Substitutions in an antibody Fv against a Sphingomonas DUF559 domain-containing protein

The starting design is an antibody Fv that lies across a largely helical face of a DUF559 domain-containing protein from Sphingomonas. All structures and binding effects here are computed, not measured.

Target: MLKGNGRSYRRAKRLRREMTLPEVLLWQAVRGRDGEKWRKQHPAGPYILDFYCDAVRLCVEIDGEMHAHGTAPAADARRDAWLAAEGVATLRIPAVEVLNNLDGLVMWIGEVVAERRRDIRGG

Starting design: VH: EVQLQQSGPELVKPGASVKMSCKASGYIFTYGKMHWVKQKPGQGLEWIGYIDLQIGLTKYNEKFKGKATLTSDKSSSTAYMELSSLASEDSAVYYCARGGPFPYFQYWGQGTLVTVSA VL: NIMMTQSPSSLAVSAGEKVTMSCKSSQSLLETYFGINRLAWYQQKPGQSPKLLIYWASKRESGVPDRFTGSGSGTDFTLTISSVQAEDLAVYYCHQYYSGHTFGGGTKLEIK

Predicted starting complex, target first:
Amino acid sequence: MLKGNGRSYRRAKRLRREMTLPEVLLWQAVRGRDGEKWRKQHPAGPYILDFYCDAVRLCVEIDGEMHAHGTAPAADARRDAWLAAEGVATLRIPAVEVLNNLDGLVMWIGEVVAERRRDIRGG
Amino acid sequence: EVQLQQSGPELVKPGASVKMSCKASGYIFTYGKMHWVKQKPGQGLEWIGYIDLQIGLTKYNEKFKGKATLTSDKSSSTAYMELSSLASEDSAVYYCARGGPFPYFQYWGQGTLVTVSA
Amino acid sequence: NIMMTQSPSSLAVSAGEKVTMSCKSSQSLLETYFGINRLAWYQQKPGQSPKLLIYWASKRESGVPDRFTGSGSGTDFTLTISSVQAEDLAVYYCHQYYSGHTFGGGTKLEIK
């Protein structure tokens, strides 16, 4: 199980109470699907993961609008590399697409979960 | 504006391989998948497979496993398909297509004509 | 694998006439959580790439004229062109994206 530190743990608890609309919609659509347990606002080292499935080591991040972007591309790459070193893949999803095509995003996530399950078990 | 620009036509001999490209612009390359579709002259559309442009995972129609190999290069925003052991039945137009995260194909390349001739 | 059958394989009509073409799947394309059908329609004019017309069985893509209407659910789907224009000369394909990807064989529309 991927673990956070004290600071990320406390921040994760606060963020769970203040989820944005895209976060709420995606959470409601993916939790319990595909027979896997998902976690929201999951602390991982110094980071907070939007959604995390430990069984297939997959993180799903909702990528904000360009002008409301909370991270620079270099910071995203650093975070993704840290997660990759822990065996965790990151799938970034545009926030606007959660609002416009939640069905397609749920399909996309399900496909990635299925492929990773096969790789981990068959690997 | 979203554009998918494919590499030019190929005239190849039986048994050879060909690698074609699909360069994306006007869209964030890593959002979603790049799909590939075959169309023989005067015939319908056949899905070959996709590559997930963020994760690098591929999925193939069983008919094309061993025939097609899908790769991508994020730094050039380009997806590739290699066809191996070419035969006359491989003569077709090959399209790249995508919809970002959508599973239906909102954007299509202009097609790459492959002609296999002895 | 989900099989897709289109009918008729071809038809010819006069400009201004109404056209209806059928697409049938071997199993339901209705996704029950969202209540949407995972079916699309494409238009391919001679010498051109396919162009998306309809997704979710009935939703028109941006820029597609109102004369194009998608309908149906489950296993039976219809594309209707209410008043055919000369520029509608094309082959029309349905596409299931419920499980994998399968195209129908196409319906060729000719204008008399």
């Amino acid at each position: 199980m991927l673990k956070g530190n004290g600071r990320s743990y406390r921040r994760a608890k606060r963020l769970r109470r203040e989820m944005t609309l895209p976060e709420v919609l995606l959470w409601q659509a993916v939790r319990g699907r595909d027979g896997e347990k998902w976690r929201k606002q999951h602390p991982a080292g110094p980071y907070i993961l939007d959604f995390y499935c430990d069984a297939v080591r997959l993180c799903v991040e909702i990528d904000g609008e360009m002008h409301a972007h909370g991270t620079a591309p270099a910071a995203d790459a650093r975070r993704d590399a840290w997660l990759a070193a822990e065996g965790v893949a990151t799938l970034r999803i545009p926030a606007v697409e959660v609002l416009n095509n939640l069905d397609g995003l749920v399909m996309w996530i399900g496909e990635v979960v299925a492929e990773r399950r096969r790789d981990i078990r068959g690997g | 504006e979203v554009q998918l620009q494919q590499s030019g036509p190929e005239l190849v001999k039986p048994g050879a391989s060909v690698k074609m490209s699909c360069k994306a612009s006007g869209y964030i390359f890593t959002y979603g998948k790049m799909h590939w579709v075959k169309q023989k002259p005067g015939q319908g559309l056949e899905w070959i497979g996709y590559i997930d442009l963020q994760i690098g995972l591929t999925k193939y129609n069983e008919k094309f496993k061993g025939k097609a190999t899908l790769t991508s290069d994020k730094s050039s925003s380009t997806a590739y398909m290699e066809l191996s052991s070419l035969a006359s039945e491989d003569s077709a137009v090959y399209y790249c297509a995508r919809g970002g995260p959508f599973p239906y194909f909102q954007y299509w390349g202009q097609g790459t004509l492959v002609t296999v001739s002895a | 694998n989900i099989m897709m059958t289109q009918s008729p394989s071809s038809l010819a009509v006069s400009a201004g006439e109404k056209v209806t073409m059928s697409c049938k799947s071997s199993q339901s394309l209705l996704e029950t959580y969202f209540g949407i059908n995972r079916l699309a329609w494409y238009q391919q004019k001679p010498g051109q790439s396919p162009k998306l017309l309809i997704y979710w069985a009935s939703k028109r893509e941006s820029g597609v004229p109102d004369r194009f209407t998608g309908s149906g659910s489950g296993t039976d789907f219809t594309l209707t062109i209410s008043s055919v224009q000369a520029e509608d000369l094309a082959v029309y394909y349905c596409h299931q994206y419920y499980s994998g990807h399968t195209f129908g064989g196409g319906t060729k529309l000719e204008i008399k």

Numbering is sequential along each chain rather than by an antibody scheme. Binder residues are marked VH or VL, and unmarked residues belong to the target.

VH Lys33, VH Asp52 and VH Pro101 gather around the target's Trp108, while VH Gln54 hydrogen-bonds to the backbone of Arg92. VL Phe34 rests against Leu102, Asp103 and Val106. Salt bridges join VH Lys33 to Glu111, VL Glu31 to Arg33, and VL Arg38 to Asp103.

The first candidate changes VL isoleucine 36, which leans on Asp103, to lysine. With lysine in place, the binder is predicted to match the starting design, which is kept. The lysine only grazes Asp103 and forms no salt bridge, so its charge seems to go unused.

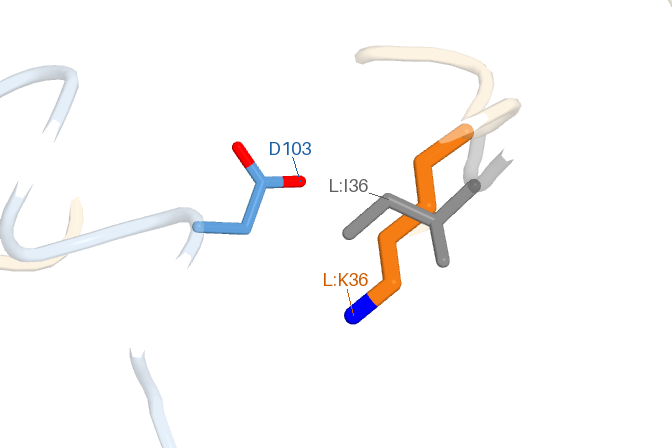
VL isoleucine 36 to lysine beside Asp103, with the old side chain gray, the new one orange and the target blue. These views use one predicted model apiece and draw its polar contacts as dashes; the description keeps to bonds found in a majority of the models.

The next candidate combines VH isoleucine 55 to phenylalanine, VH threonine 58 to serine and VL tyrosine 33 to leucine. The isoleucine brushes Ala89 and Thr90, the threonine brushes Glu115, and the tyrosine meets Ala29 and hydrogen-bonds to the Gln28 backbone. In this variant, predicted recognition is far poorer than at the start. No reliable binding geometry emerges. Leucine cannot supply the tyrosine's hydrogen bond, but any of the substitutions could be responsible.

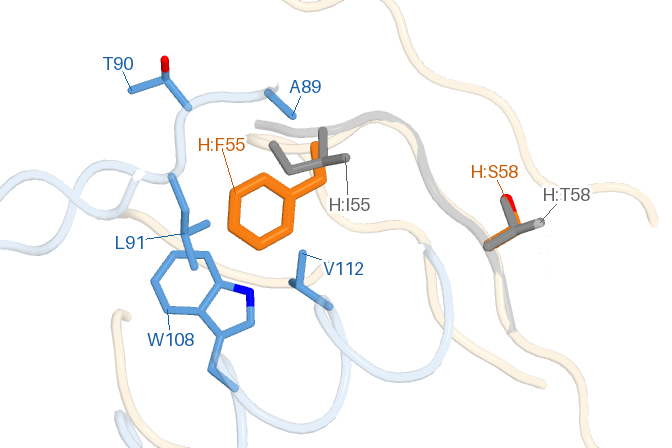
VH isoleucine 55 to phenylalanine and VH threonine 58 to serine, laid onto the earlier pose near Ala89, Thr90 and Leu91.

VL phenylalanine 34 to methionine replaces the ring lying against Leu102, Asp103 and Val106. Computationally, this binder compares very unfavorably with the starting design. Its placement is uncertain, perhaps because a flexible chain cannot reproduce the ring's broad contact.

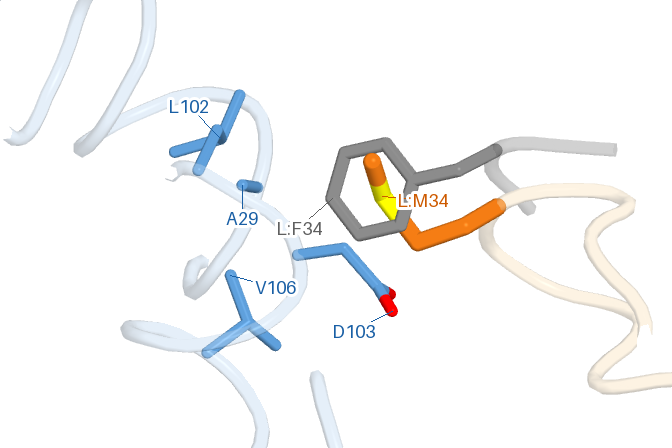
VL phenylalanine 34 to methionine, with Ala29, Leu102, Asp103 and Val106.

VL phenylalanine 34 to leucine puts a branched side chain at the same patch. With leucine in place, the binder is predicted to fall far short of the starting design. It finds no dependable position, suggesting that hydrophobicity alone is insufficient here.

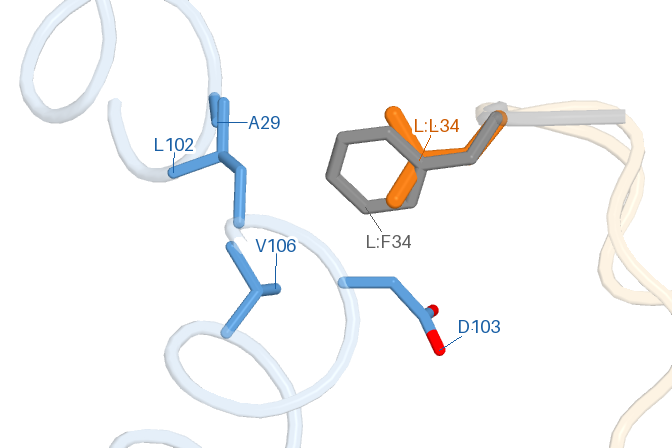
VL phenylalanine 34 to leucine, laid onto the earlier pose near Leu102, Asp103 and Val106.

VH glycine 100, which has no consistent target contact, is changed to isoleucine. In this variant, predicted recognition improves, making it the best design so far. The isoleucine only skims Glu97, and VH Asp52 loses its packing against Trp108, so contacts do not explain the gain. Replacing glycine may stiffen the loop that presents VH Pro101.

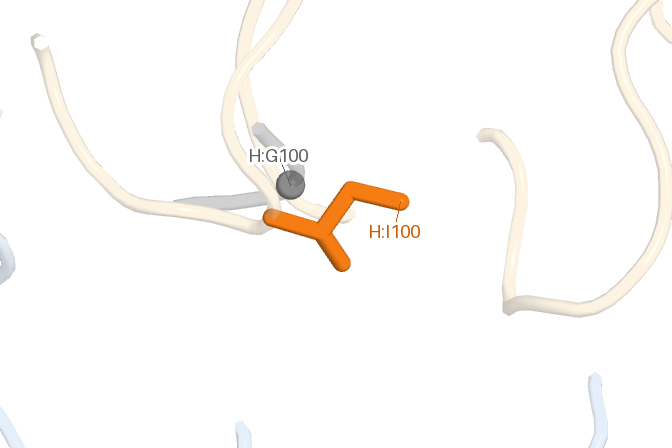
VH glycine 100 to isoleucine, with no target residue close enough to draw.

On that background come VH isoleucine 28 to serine, VH tyrosine 50 to asparagine and VH proline 101 to leucine. The isoleucine contacts Ala68, the tyrosine grazes Glu111, and the proline nestles among Pro94, Glu97, Leu105 and Trp108. Computationally, this candidate binds far less favorably than the best design so far. It cannot be placed reliably. Losing the proline's fit and rigidity is a plausible cause, though it is not isolated.

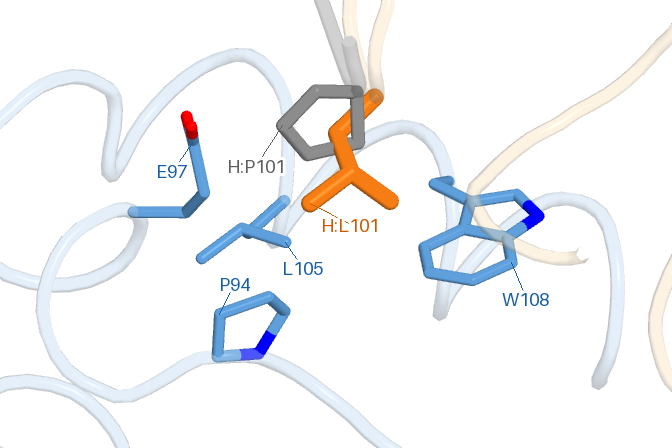
VH proline 101 to leucine, with Pro94, Glu97, Leu105 and Trp108.

Another candidate joins VH isoleucine 100 to lysine, VL phenylalanine 34 to lysine and VL tyrosine 98 to phenylalanine. The isoleucine and tyrosine lightly touch Glu97 and Met107 respectively, while VL Phe34 covers its usual patch. With these substitutions, the binder is predicted to match the best design so far, which stays. The pose shifts and VL Lys34 forms a salt bridge with Asp103, possibly compensating for the missing ring. VH Lys100 just reaches Asn101, and VL Phe98 makes no lasting contact.

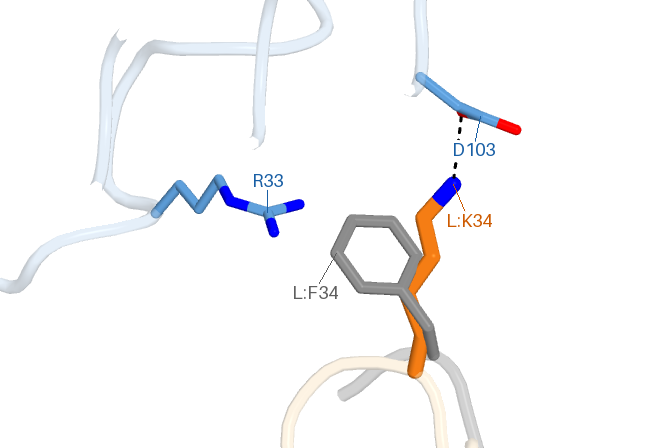
VL phenylalanine 34 to lysine near Arg33 and Asp103, with the old binder laid onto the new pose.

VL glutamate 31 to aspartate shortens an acid that pairs with Arg33 but sits near the like-charged Asp103. In this variant, predicted recognition is poorer than in the best design so far. The salt bridge survives and the charge conflict eases, but VH Tyr31 trades its hydrogen bond from Asp63 to Glu97, and VL Trp56 leaves Asn101. Such rearrangements may outweigh the relief.

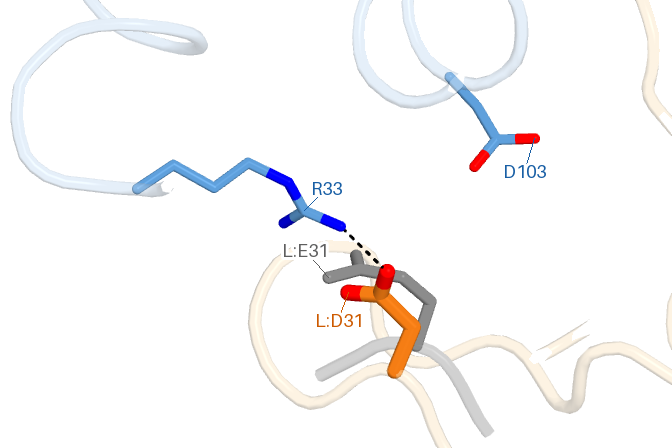
VL glutamate 31 to aspartate, with Arg33 and Asp103.

VL phenylalanine 34 to leucine returns, now alongside VH Ile100, again removing the ring from Leu102, Asp103 and Val106. Computationally, it binds much less favorably than the best design so far. Placement is again unreliable, so the VH improvement apparently cannot offset this loss.

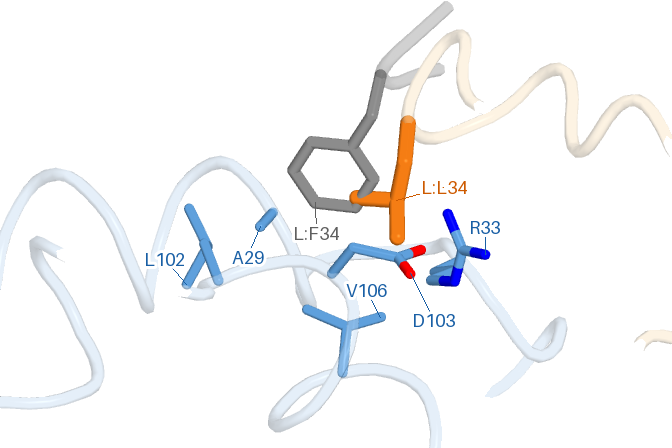
VL phenylalanine 34 to leucine, laid onto the earlier pose near Arg33, Leu102, Asp103 and Val106.

VL arginine 38 to histidine alters a residue that pairs with Asp103 and lies along Met107, close to the like-charged Arg33. With histidine in place, the binder is predicted to underperform the best design so far by a wide margin. No trustworthy pose results. Histidine, shorter and mostly neutral, probably cannot sustain the salt bridge.

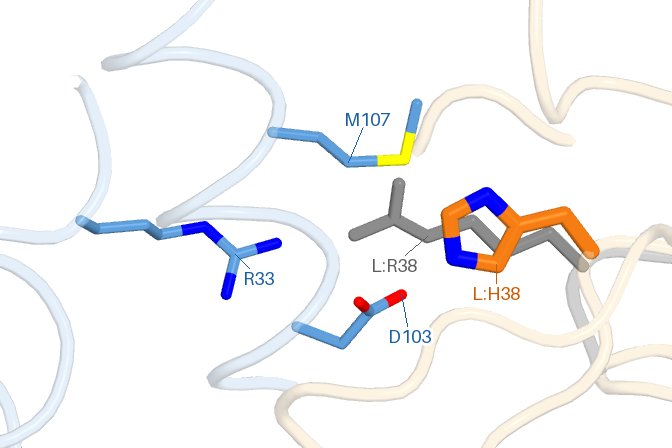
VL arginine 38 to histidine, laid onto the earlier pose near Arg33, Asp103 and Met107.

Next come VH lysine 33 to valine, VH isoleucine 100 to phenylalanine and VL glutamate 31 to aspartate. The old residues respectively pair with Glu111, skim Glu97 and pair with Arg33. In this variant, predicted recognition is poorer than in the best design so far. VH Phe100 settles against Pro94, Glu97, Leu105 and Trp108, while VH Pro101 loses Trp108. VH Val33 gives up the salt bridge and hardly reaches Trp108. VL Asp31 keeps Arg33 but is unfavorable alone, so neither VH substitution can be singled out.

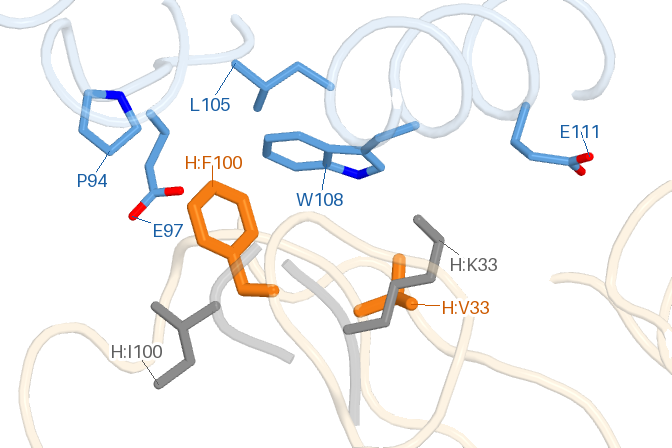
VH isoleucine 100 to phenylalanine and VH lysine 33 to valine, with Pro94, Leu105, Trp108 and Glu111.

VH tyrosine 104, in slight contact with Asn101, is changed to glutamine. Computationally, this binder compares very unfavorably with the best design so far. Its pose is unresolved, which so small a contact does not explain. The ring may instead support the antibody's own loop.

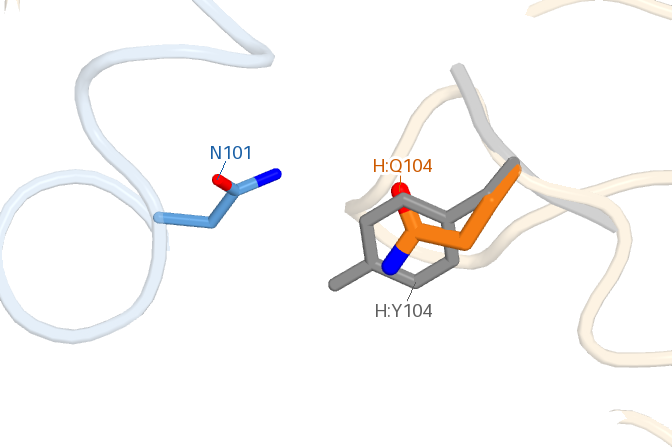
VH tyrosine 104 to glutamine, laid onto the earlier pose near Asn101.

A further candidate combines VH tyrosine 50 to glutamate, VH isoleucine 100 to lysine and VL phenylalanine 34 to tyrosine. The VH residues graze Glu111 and Glu97 respectively, and the VL ring covers Leu102, Asp103 and Val106. With these in place, the binder is predicted to trail the best design so far badly. It has no clear placement. An acid near Glu111 or the added hydroxyl could contribute.

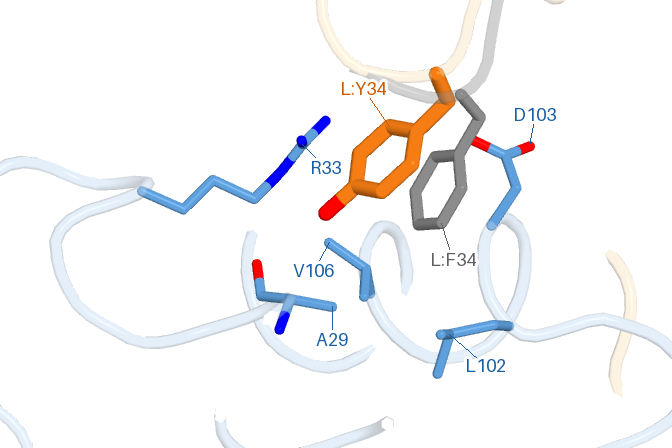
VL phenylalanine 34 to tyrosine, laid onto the earlier pose near Leu102, Asp103 and Val106.

VL phenylalanine 34 to tyrosine then appears alone at that patch. In this variant, predicted recognition is far poorer than in the best design so far. The pose shifts, with the ring meeting Arg33 and Val106 but leaving Leu102 and Asp103, and VH Leu57 loses Glu115. The hydroxyl seems hard to accommodate in the original arrangement.

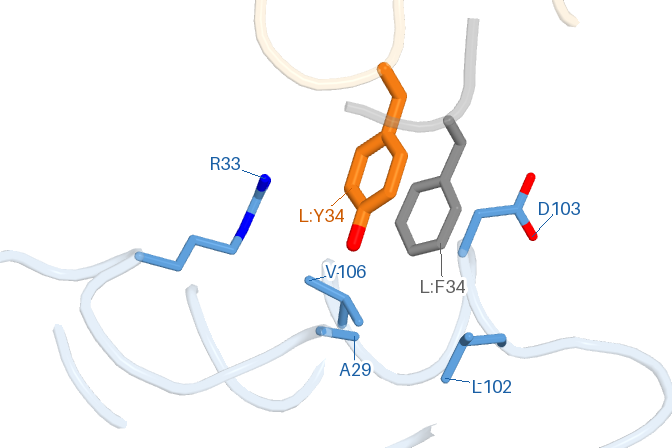
VL phenylalanine 34 to tyrosine, with Arg33, Leu102, Asp103 and Val106.

The next candidate carries VH tyrosine 31 to phenylalanine, VH phenylalanine 102 to aspartate and VL glutamate 31 to aspartate. The tyrosine hydrogen-bonds to Asp63 and touches Ile93 and Pro94, VH Phe102 lies against Glu97 and Asn101, and the glutamate pairs with Arg33. Computationally, it binds more favorably than the best design so far, and all three substitutions carry forward. VH Phe31 now sits among Pro94, Glu97, Leu105 and Trp108, VH Asp102 hydrogen-bonds to Asn101 despite nearby Asp103, and VL Asp31 keeps its salt bridge. Shedding the hydroxyl may suit the ring to that largely nonpolar patch, but neither VH substitution is tested alone.

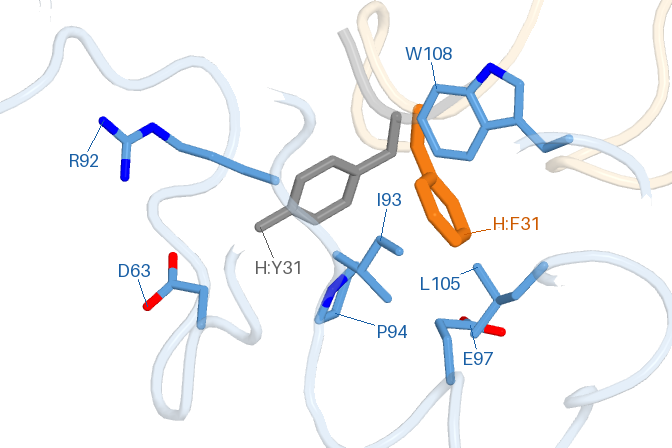
VH tyrosine 31 to phenylalanine, with Asp63, Pro94, Glu97, Leu105 and Trp108.

VH lysine 33, now lying against Trp108 and salt-bridged to Glu111, is changed to methionine. With methionine in place, the binder is predicted to outbind the best design so far, and replaces it. Methionine keeps contact with both residues, while VH Tyr50 gains a hydrogen bond to Glu111. A long neutral chain probably preserves the packing without the cost of burying a charge.

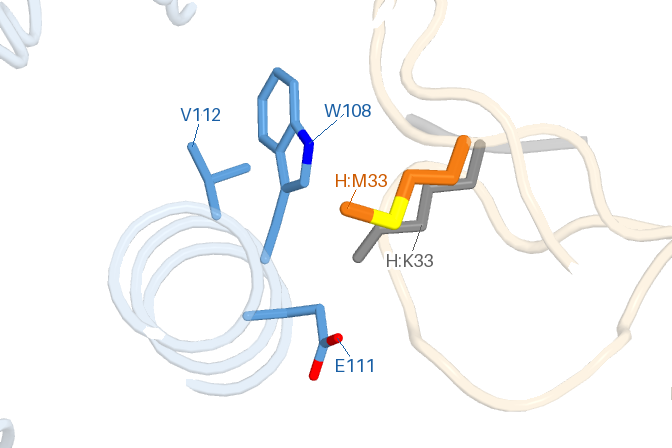
VH lysine 33 to methionine, with Trp108, Glu111 and Val112.

VH glycine 32, which only brushes Trp108, is changed to arginine. In this variant, predicted recognition is far poorer than in the best design so far. The arginine finds no steady target partner and VH Pro101 loses Trp108, suggesting that the added bulk disturbs neighboring loops.

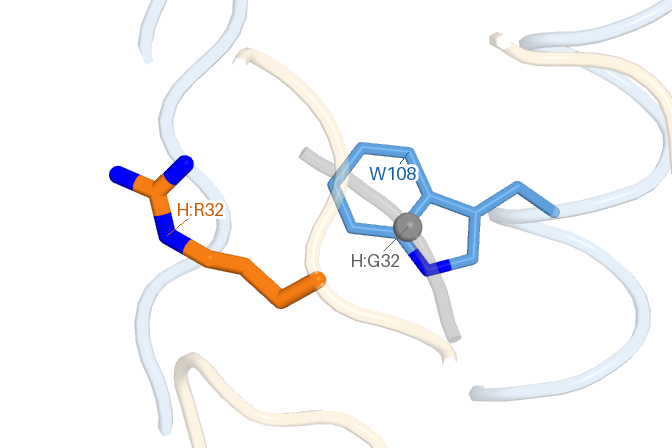
VH glycine 32 to arginine, with Trp108.

The best design overall carries VH Phe31, VH Met33, VH Ile100, VH Asp102 and VL Asp31. It is predicted to bind far better than the start, with a confidently modelled interface.

Final design: VH: EVQLQQSGPELVKPGASVKMSCKASGYIFTFGMMHWVKQKPGQGLEWIGYIDLQIGLTKYNEKFKGKATLTSDKSSSTAYMELSSLASEDSAVYYCARGIPDPYFQYWGQGTLVTVSA VL: NIMMTQSPSSLAVSAGEKVTMSCKSSQSLLDTYFGINRLAWYQQKPGQSPKLLIYWASKRESGVPDRFTGSGSGTDFTLTISSVQAEDLAVYYCHQYYSGHTFGGGTKLEIK

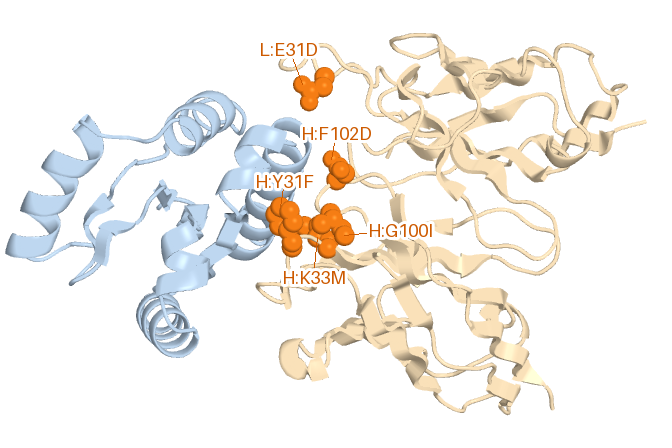
The final complex, with the target pale blue, the binder pale orange and side chains that differ from the start as orange spheres.

The predictions favor nonpolar side chains around the target's Pro94, Leu105 and Trp108, supplied by VH Phe31, VH Met33 and VH Pro101, with isoleucine preferred to glycine at VH position 100. Polar partners border that core: VH Tyr50 and VH Lys59 for Glu111, VH Gln54 for the Arg92 backbone, and VH Asp102 for Asn101. On the VL side, they favor VL Phe34 against Val106 and VL Arg38 opposite Asp103. An acid at VL position 31 pairs with Arg33, although aspartate alone does worse than glutamate. The substitutions to avoid are methionine, leucine or tyrosine for VL Phe34, histidine for VL Arg38, arginine for VH Gly32 and glutamine for VH Tyr104, even though those two VH residues scarcely meet the target.